The target is ATP synthase subunits region ORF 7.

Target sequence: MLRLGASVGVHQGSRILFSDFADGGQMWTGNGPREYRLDVTFPEPFTRTPAVTVGLSMWDMDHKTNSRMDIGAENITPQGFQIVFKTWGDTRIARVRADWLAIGSVRDDEDWEIE

Starting binder sequence: VDERKMNRRARTTYRRILAVLDLIRSYYRKKGYSVKVATPYRSNSDGDDDDESEAYYKIKISITR

Predicted structure:
């Protein structure tokens, strides 16, 4: 018997990264290069470095400045990664929400349900 | 997997993953393989909040001849 099997983990999440209009933070009040980093820890580690994608699912910006937003995943390991959001210039950002998707190999589970 | 514990965007992604798995299953079954796809159970999902939520699930794929 030839058996080809894989246990694949999927971790998805959503997070408001900052609420700087409400909090008086630098994404709203500041100028020039600015960044926000958030550590995401997987609830169970992958067996190898997973594939990770991050994107904005909501952004609330000052109408009167150019939109300048850069988001990505950095420092990806089997245990977690960082969401990194950047802006620059005179951009004023009240708040943003990021969504992520991580997919990778995980340890085989002994209590799988069979369909 | 309890989809009610996922926000709308996570549910959409989950359903797309299932659709891709169905295509893979159909392809290999046409070639004479036995294909099993175990749906996740006992997964960590902590609510359907659009602004802050997480879902974690596992999928097991077995292809045998």
């Amino acid at each position: 018997m030839l058996r080809l099997g894989a246990s694949v983990g999927v971790h998805q999440g959503s997070r408001i990264l900052f609420s700087d209009f409400a909090d008086g933070g630098q994404m709203w009040t500041g100028n020039g290069p600015r960044e926000y980093r958030l550590d995401v820890t997987f609830p169970e580690p992958f067996t190898r470095t997973p594939a990770v994608t991050v994107g904005l699912s909501m952004w609330d910006m000052d109408h009167k400045t150019n939109s300048r937003m850069d988001i990505g995943a950095e420092n990806i390991t089997p245990q977690g990664f960082q969401i990194v959001f950047k802006t620059w210039g005179d951009t004023r950002i009240a708040r943003v929400r990021a969504d992520w998707l991580a997919i990778g190999s995980v340890r085989d589970d002994e209590d799988w349900e069979i369909e | 997997v309890d989809e009610r514990k996922m926000n709308r965007r996570a549910r959409t992604t989950y359903r797309r993953i299932l659709a891709v798995l169905d295509l893979i299953r159909s392809y290999y079954r046409k070639k004479g393989y036995s294909v099993k796809v175990a749906t996740p159970y006992r997964s960590n999902s902590d609510g359907d909040d659009d602004d802050e939520s997480e879902a974690y699930y596992k999928i097991k794929i077995s292809i045998t001849r």

All structures and binding changes here are computed predictions, not measurements.

The first design carries D51E and S53G. Binder loop residue Asp51 forms a salt bridge with target Arg97 and a backbone hydrogen bond with Ile16, while binder Ser53 pairs its backbone with target Ser14. Provided both mutations are present, the binder's hold is predicted to loosen. The salt bridge and Ser14 pairing survive, but the Ile16 contact passes to binder Glu52, perhaps reflecting a less favorable loop arrangement. The starting binder stays.

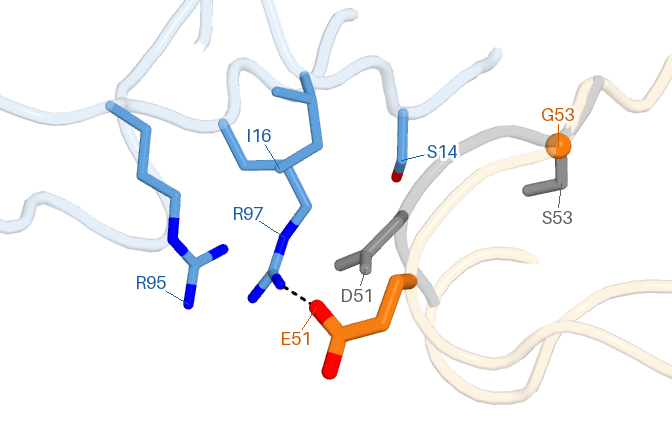
D51E and S53G, with old side chains gray, new ones orange, and target Ser14, Ile16, Arg95 and Arg97 blue. Throughout, dashed lines are the polar contacts of just the one model drawn; only those that persist from model to model count as bonds in the text.

Next come R9G, N44F and E54F. In the binder, helical Arg9 bonds to target Asp99 and Ser14, Asn44 grazes target Pro43, and Glu54 rests on target Trp100. Consider this trio, which tends to worsen predicted binding greatly. Phe54 still meets Trp100, but Gly9 and Phe44 make no lasting contact. Losing the Asp99 salt bridge and weakening the helix with glycine are plausible causes. None is kept.

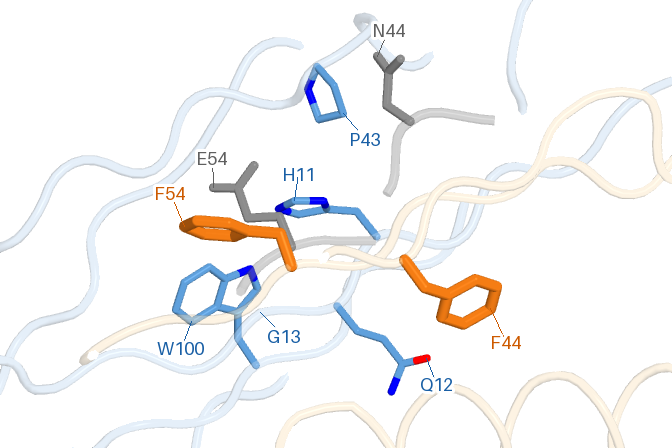
E54F and N44F near target His11, Pro43 and Trp100.

Another design joins P40K to D51E and S53G. Binder Pro40, in the second strand, only brushes target Trp112. Were the binder to take on all three, predicted binding would hardly change, so the start is retained. Lys40 forms a salt bridge with target Asp109, bonds to the Asp111 backbone and lies against Trp112. Only P40K separates this design from the first, so lysine appears to offset the other two mutations.

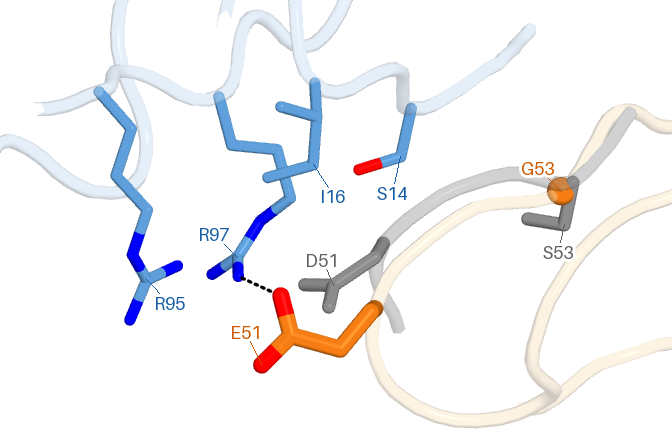
D51E and S53G near target Ser14, Ile16 and Arg97.

A10M, I17V and K60E alter binder Ala10 and Ile17, which touch target Gln12 and Val10 respectively, and binder Lys60, which meets target Asp108 and Trp112. Modeled together, they appear to impair binding severely and are dropped. The binder cannot be placed reliably, so repulsion between Glu60 and Asp108 is only a possible explanation.

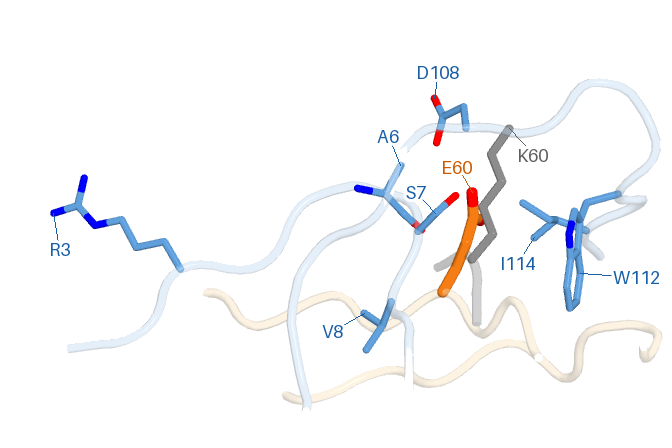
K60E near target Arg3, Asp108 and Trp112.

Y14L, V37L and D50R follow. Binder Tyr14 and Val37 lightly touch target Gln12 and Glu115 respectively, and the backbone of binder Asp50 bonds to target Arg97. With these mutations present, the hold is expected to loosen sharply, and they are discarded. The modeled complex is too uncertain for contacts to explain why.

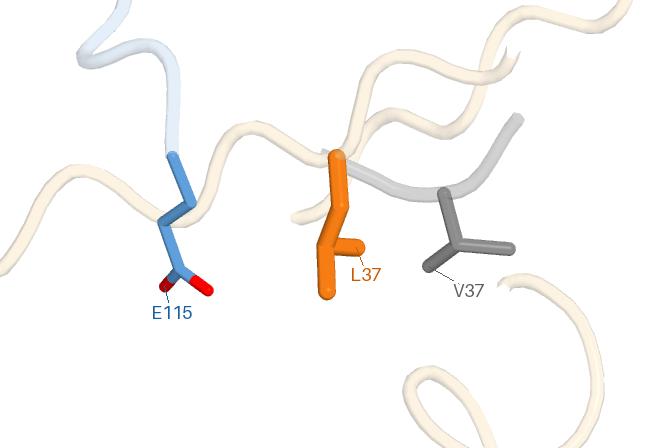
V37L near target Glu115.

The next design combines T39I, P40K and Y57F. Binder Thr39 has no steady partner, Pro40 skims target Trp112, and binder Tyr57, in the third strand, contacts target Val10 and hydrogen-bonds to Gln12. Consider this set, which tends to improve predicted binding and becomes the best design so far. Ile39 grazes Trp112, while Phe57 keeps Val10 and releases Gln12, which bonds to the binder's helix instead. Lys40 again reaches target Asp109 and Trp112. Its charged tip and long hydrocarbon stem probably suit this acidic, aromatic patch, though the gain belongs to the set.

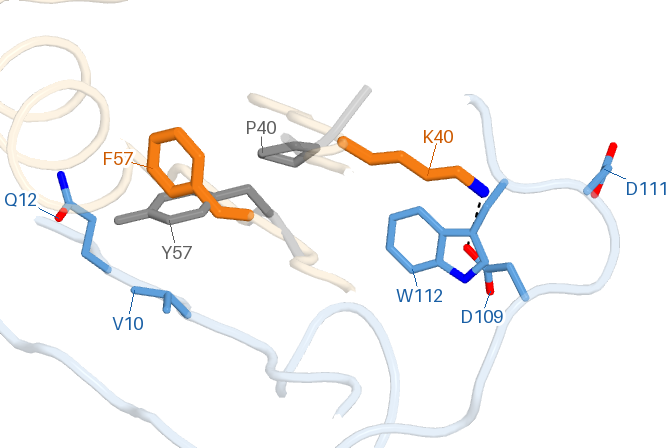
Y57F and P40K near target Val10, Gln12, Asp109 and Trp112.

A10G, Y33S and I63V are then applied. Binder Ala10 and Tyr33 sit at the edge of target Gln12 and Leu2 respectively, and binder Ile63 pairs its backbone with target Leu4. Were the binder to adopt them, the result would be a large predicted loss, so they are left out. None of the new residues holds a steady contact, suggesting that the end of the paired strand frays.

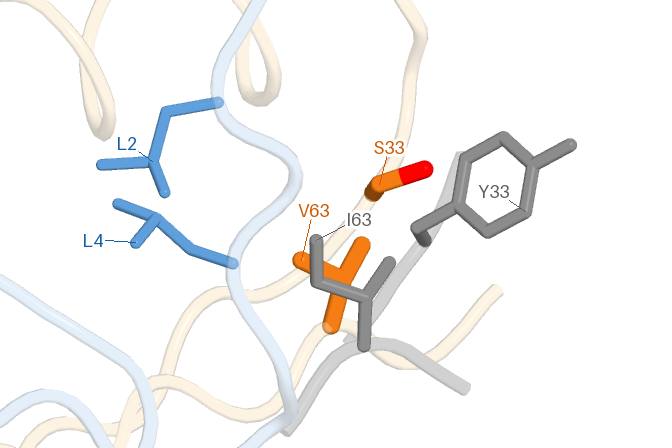
I63V and Y33S near target Leu2 and Leu4.

R9A, K40Q and S53V change binder Arg9 and Lys40, salt-bridged to target Asp99 and Asp109 respectively, and binder Ser53, paired with target Ser14. What is modeled here appears to impair binding and is not kept. Val53 preserves the backbone pairing, but both salt bridges vanish and Gln40 leaves target Trp112, which may account for the decline.

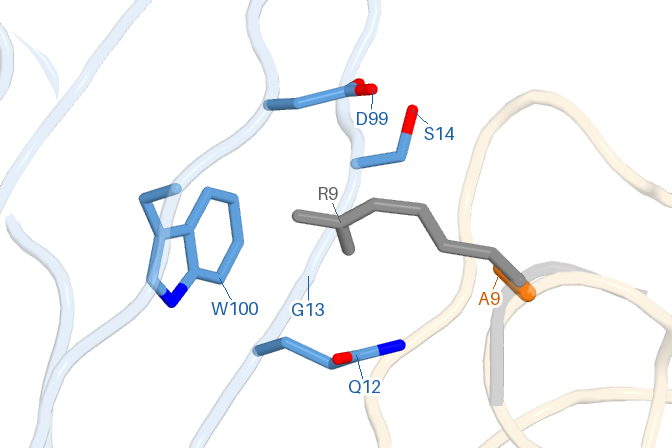
R9A near target Gln12, Ser14 and Asp99.

In the design with R25K, E52V and F57W, the binder replaces Arg25, which has no steady partner, Glu52, salt-bridged to target Arg15, and Phe57, on target Val10. Provided all three are present, the predicted grip holds about level, and the best design so far stands. Trp57 adds contact with target Gln12 while Val52 gives up the salt bridge, so gains and losses may cancel.

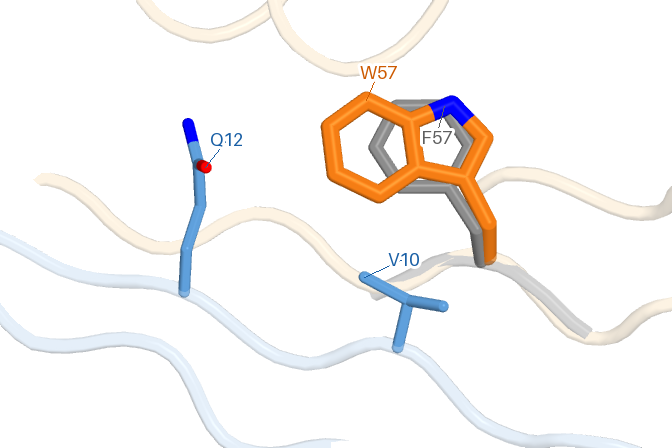
F57W near target Val10 and Gln12.

K40Q, R42K and F57Y affect binder Lys40 on target Asp109 and Trp112, binder Arg42 just touching target Pro43, and binder Phe57 on target Val10. Consider these mutations, which tend to worsen computed binding greatly and are set aside. Lys42 has no steady contact, Tyr57 bonds to target Gln12, and Gln40 shifts to target Asp111. These hydrogen bonds seem a poor substitute for the contacts of Lys40.

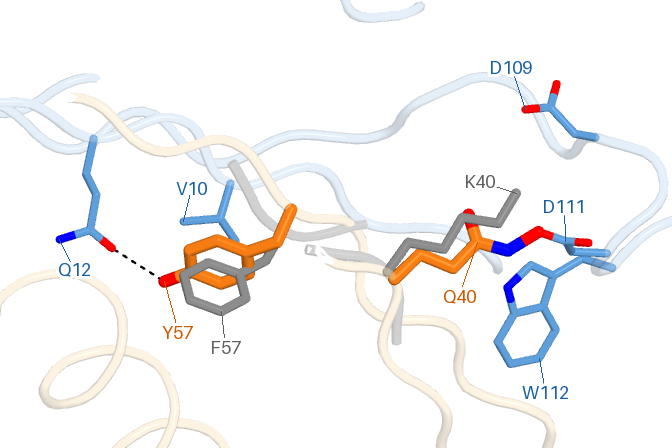
F57Y and K40Q near target Val10, Gln12, Asp109, Asp111 and Trp112.

A38P and S53G come next. Binder loop residue Ala38 lies against target Trp112, and binder Ser53 pairs with target Ser14. Were the binder to take on both, predicted binding would improve, making this the best design so far. Both contacts persist, binder Glu52 takes over target Ile16, and binder Ile17 meets target Val10. Proline may steady the loop beside Trp112. S53G also appeared in designs that did not improve, so its share is unclear.

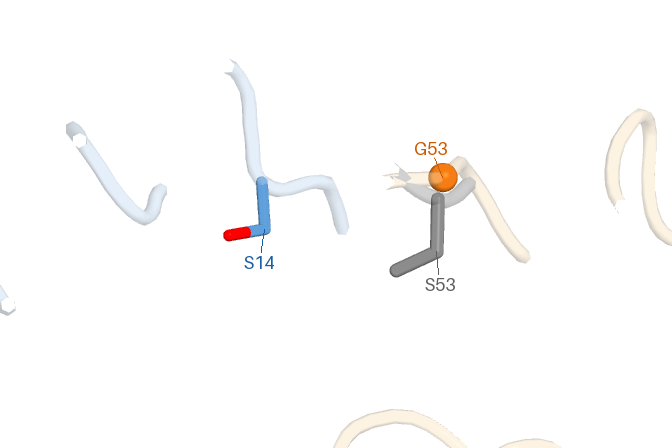
S53G near target Ser14.

Another design introduces R9L, Y56W and R65V. Binder Arg9 pairs with target Asp99, binder Tyr56 nestles among target Gly9, Val10, His11, Pro43 and Glu44, and binder Arg65 grazes target Met1. The modeled combination appears to impair binding and is dropped. Trp56 additionally reaches target Phe46 and Val106, and Val65 engages target Leu2, but Leu9 trades Asp99 for target Gln12. Extra packing may not repay the lost salt bridge.

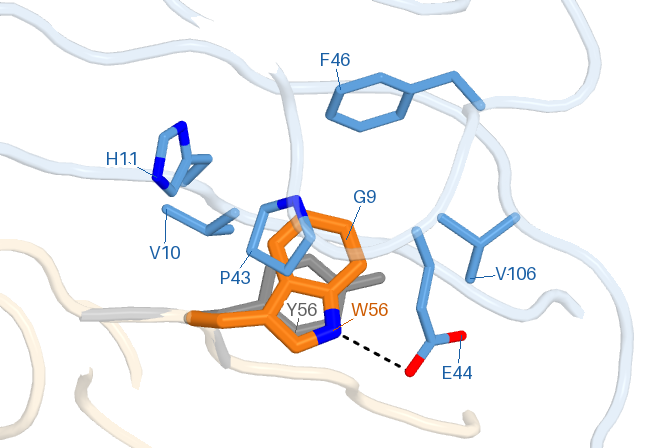
Y56W near target Val10, His11, Pro43, Glu44, Phe46 and Val106.

V20T, R29E and S62T change binder Val20 and Arg29, helix residues without steady target contact, and binder Ser62, which brushes target Leu4. With these in place, the predicted hold stays about the same. The contacts are unchanged, as fits positions outside the core of the interface, and the mutations are not carried forward.

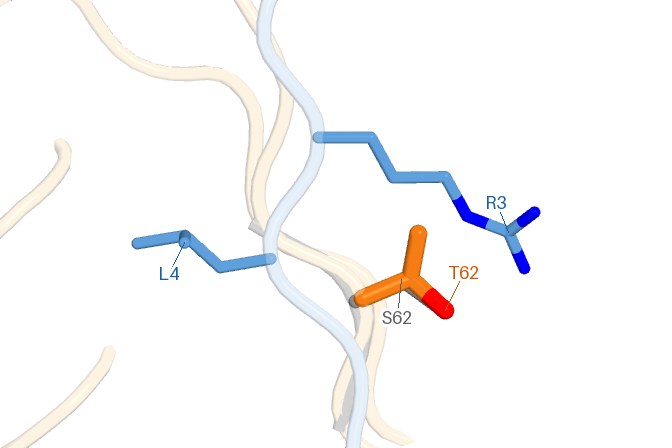
S62T near target Arg3 and Leu4.

R4S, R25K and D51E follow. Binder Arg4 and Arg25 lack steady partners, and the backbone of binder Asp51 now bonds to target Ser14. Consider this group, which tends to leave predicted binding alone and is not adopted. Glu51 adds a salt bridge to target Arg97, which may be worth little on a flexible loop.

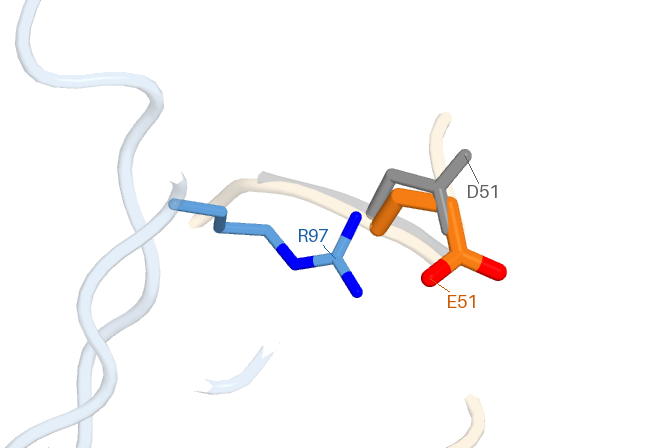
D51E near target Arg97.

K40I, E52A and F57Y replace binder Lys40, now bridging target Asp109 and Asp111, binder Glu52 on target Arg15 and Ile16, and binder Phe57, paired with target Val10. Were the binder to accept them, a large loss of binding would be expected, so none is retained. Tyr57 regains target Gln12 and Ile40 still touches target Trp112, but both salt bridges go and Ala52 nearly disengages. Hydrophobic contact alone seems insufficient at position 40, although the other mutations may contribute.

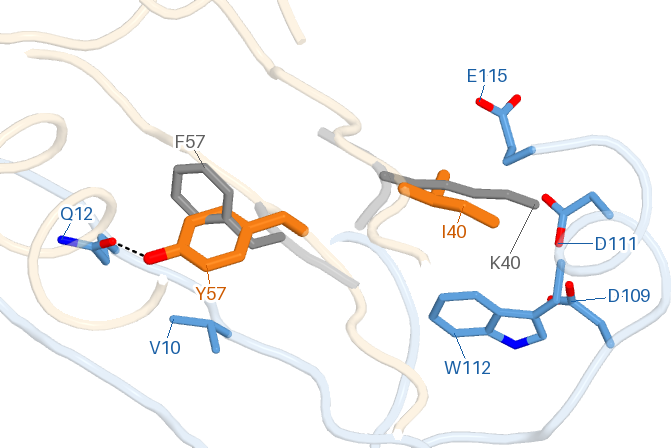
F57Y and K40I near target Val10, Gln12, Asp109, Asp111 and Trp112.

The next design has R4S, G47P and D51E. Binder loop residues Arg4 and Gly47 have no lasting contact, while binder Asp51 bonds through its backbone to target Ser14. What is modeled in this case appears to enhance binding, and all three are kept. Ser4 and Pro47 remain without partners, but Glu51 forms a salt bridge with target Arg95, and binder Glu52 forms one with target Arg15. Since R4S and D51E changed little alongside R25K, proline may help by shaping the acidic loop toward these arginines.

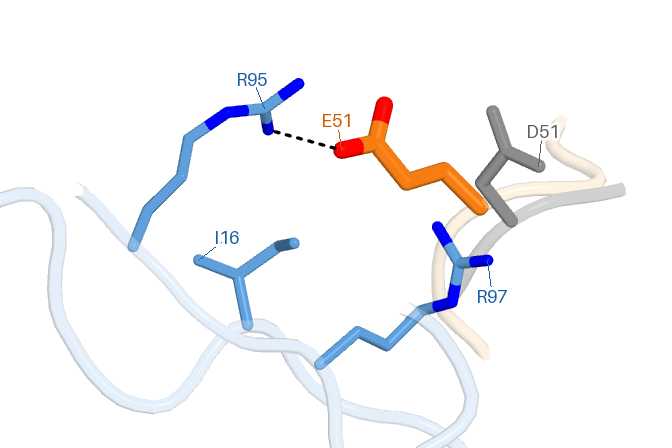
D51E near target Ile16, Arg95 and Arg97.

This design is the best overall. It carries R4S, A38P, T39I, P40K, G47P, D51E, S53G and Y57F, and is predicted to bind far better than the start, with a confidently modeled interface.

Final sequence: VDESKMNRRARTTYRRILAVLDLIRSYYRKKGYSVKVPIKYRSNSDPDDDEEGEAYFKIKISITR

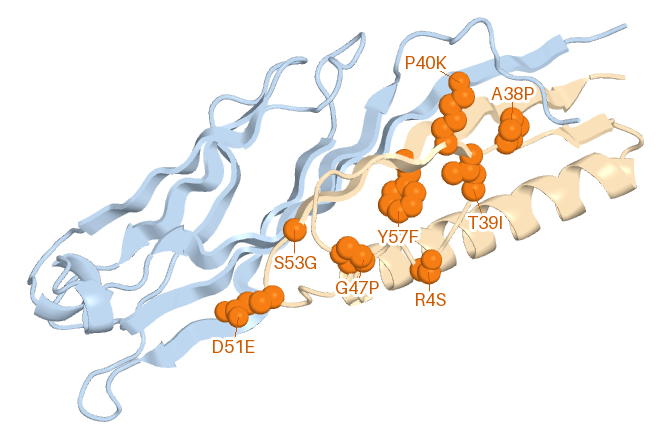
The final complex, with the target pale blue, the binder pale orange and side chains that differ from the start as orange spheres.

The predictions favor a binder strand whose odd positions from 53 to 65 pair their backbones with the target from Ser14 back to Leu2. Along it, the favored binder places Tyr56 against target Pro43 and Glu44, phenylalanine at 57, and Lys58 and Lys60 against the acidic residues around target Trp112. Lysine at binder position 40 is the best-supported mutation, combining charge for target Asp109 and Asp111 with packing against Trp112. Also favored are binder Arg9 opposite target Asp99, glutamates at 51 and 52 facing target arginines, and, less certainly, loop prolines at 38 and 47.

Every design that removes the positive charge at binder position 9, 40 or 60 is predicted to bind worse, as is the one that loses the pairing at 63, though each carries other mutations too. The predictions therefore argue for preserving these contacts, even when giving them up brings extra packing or hydrogen bonds elsewhere.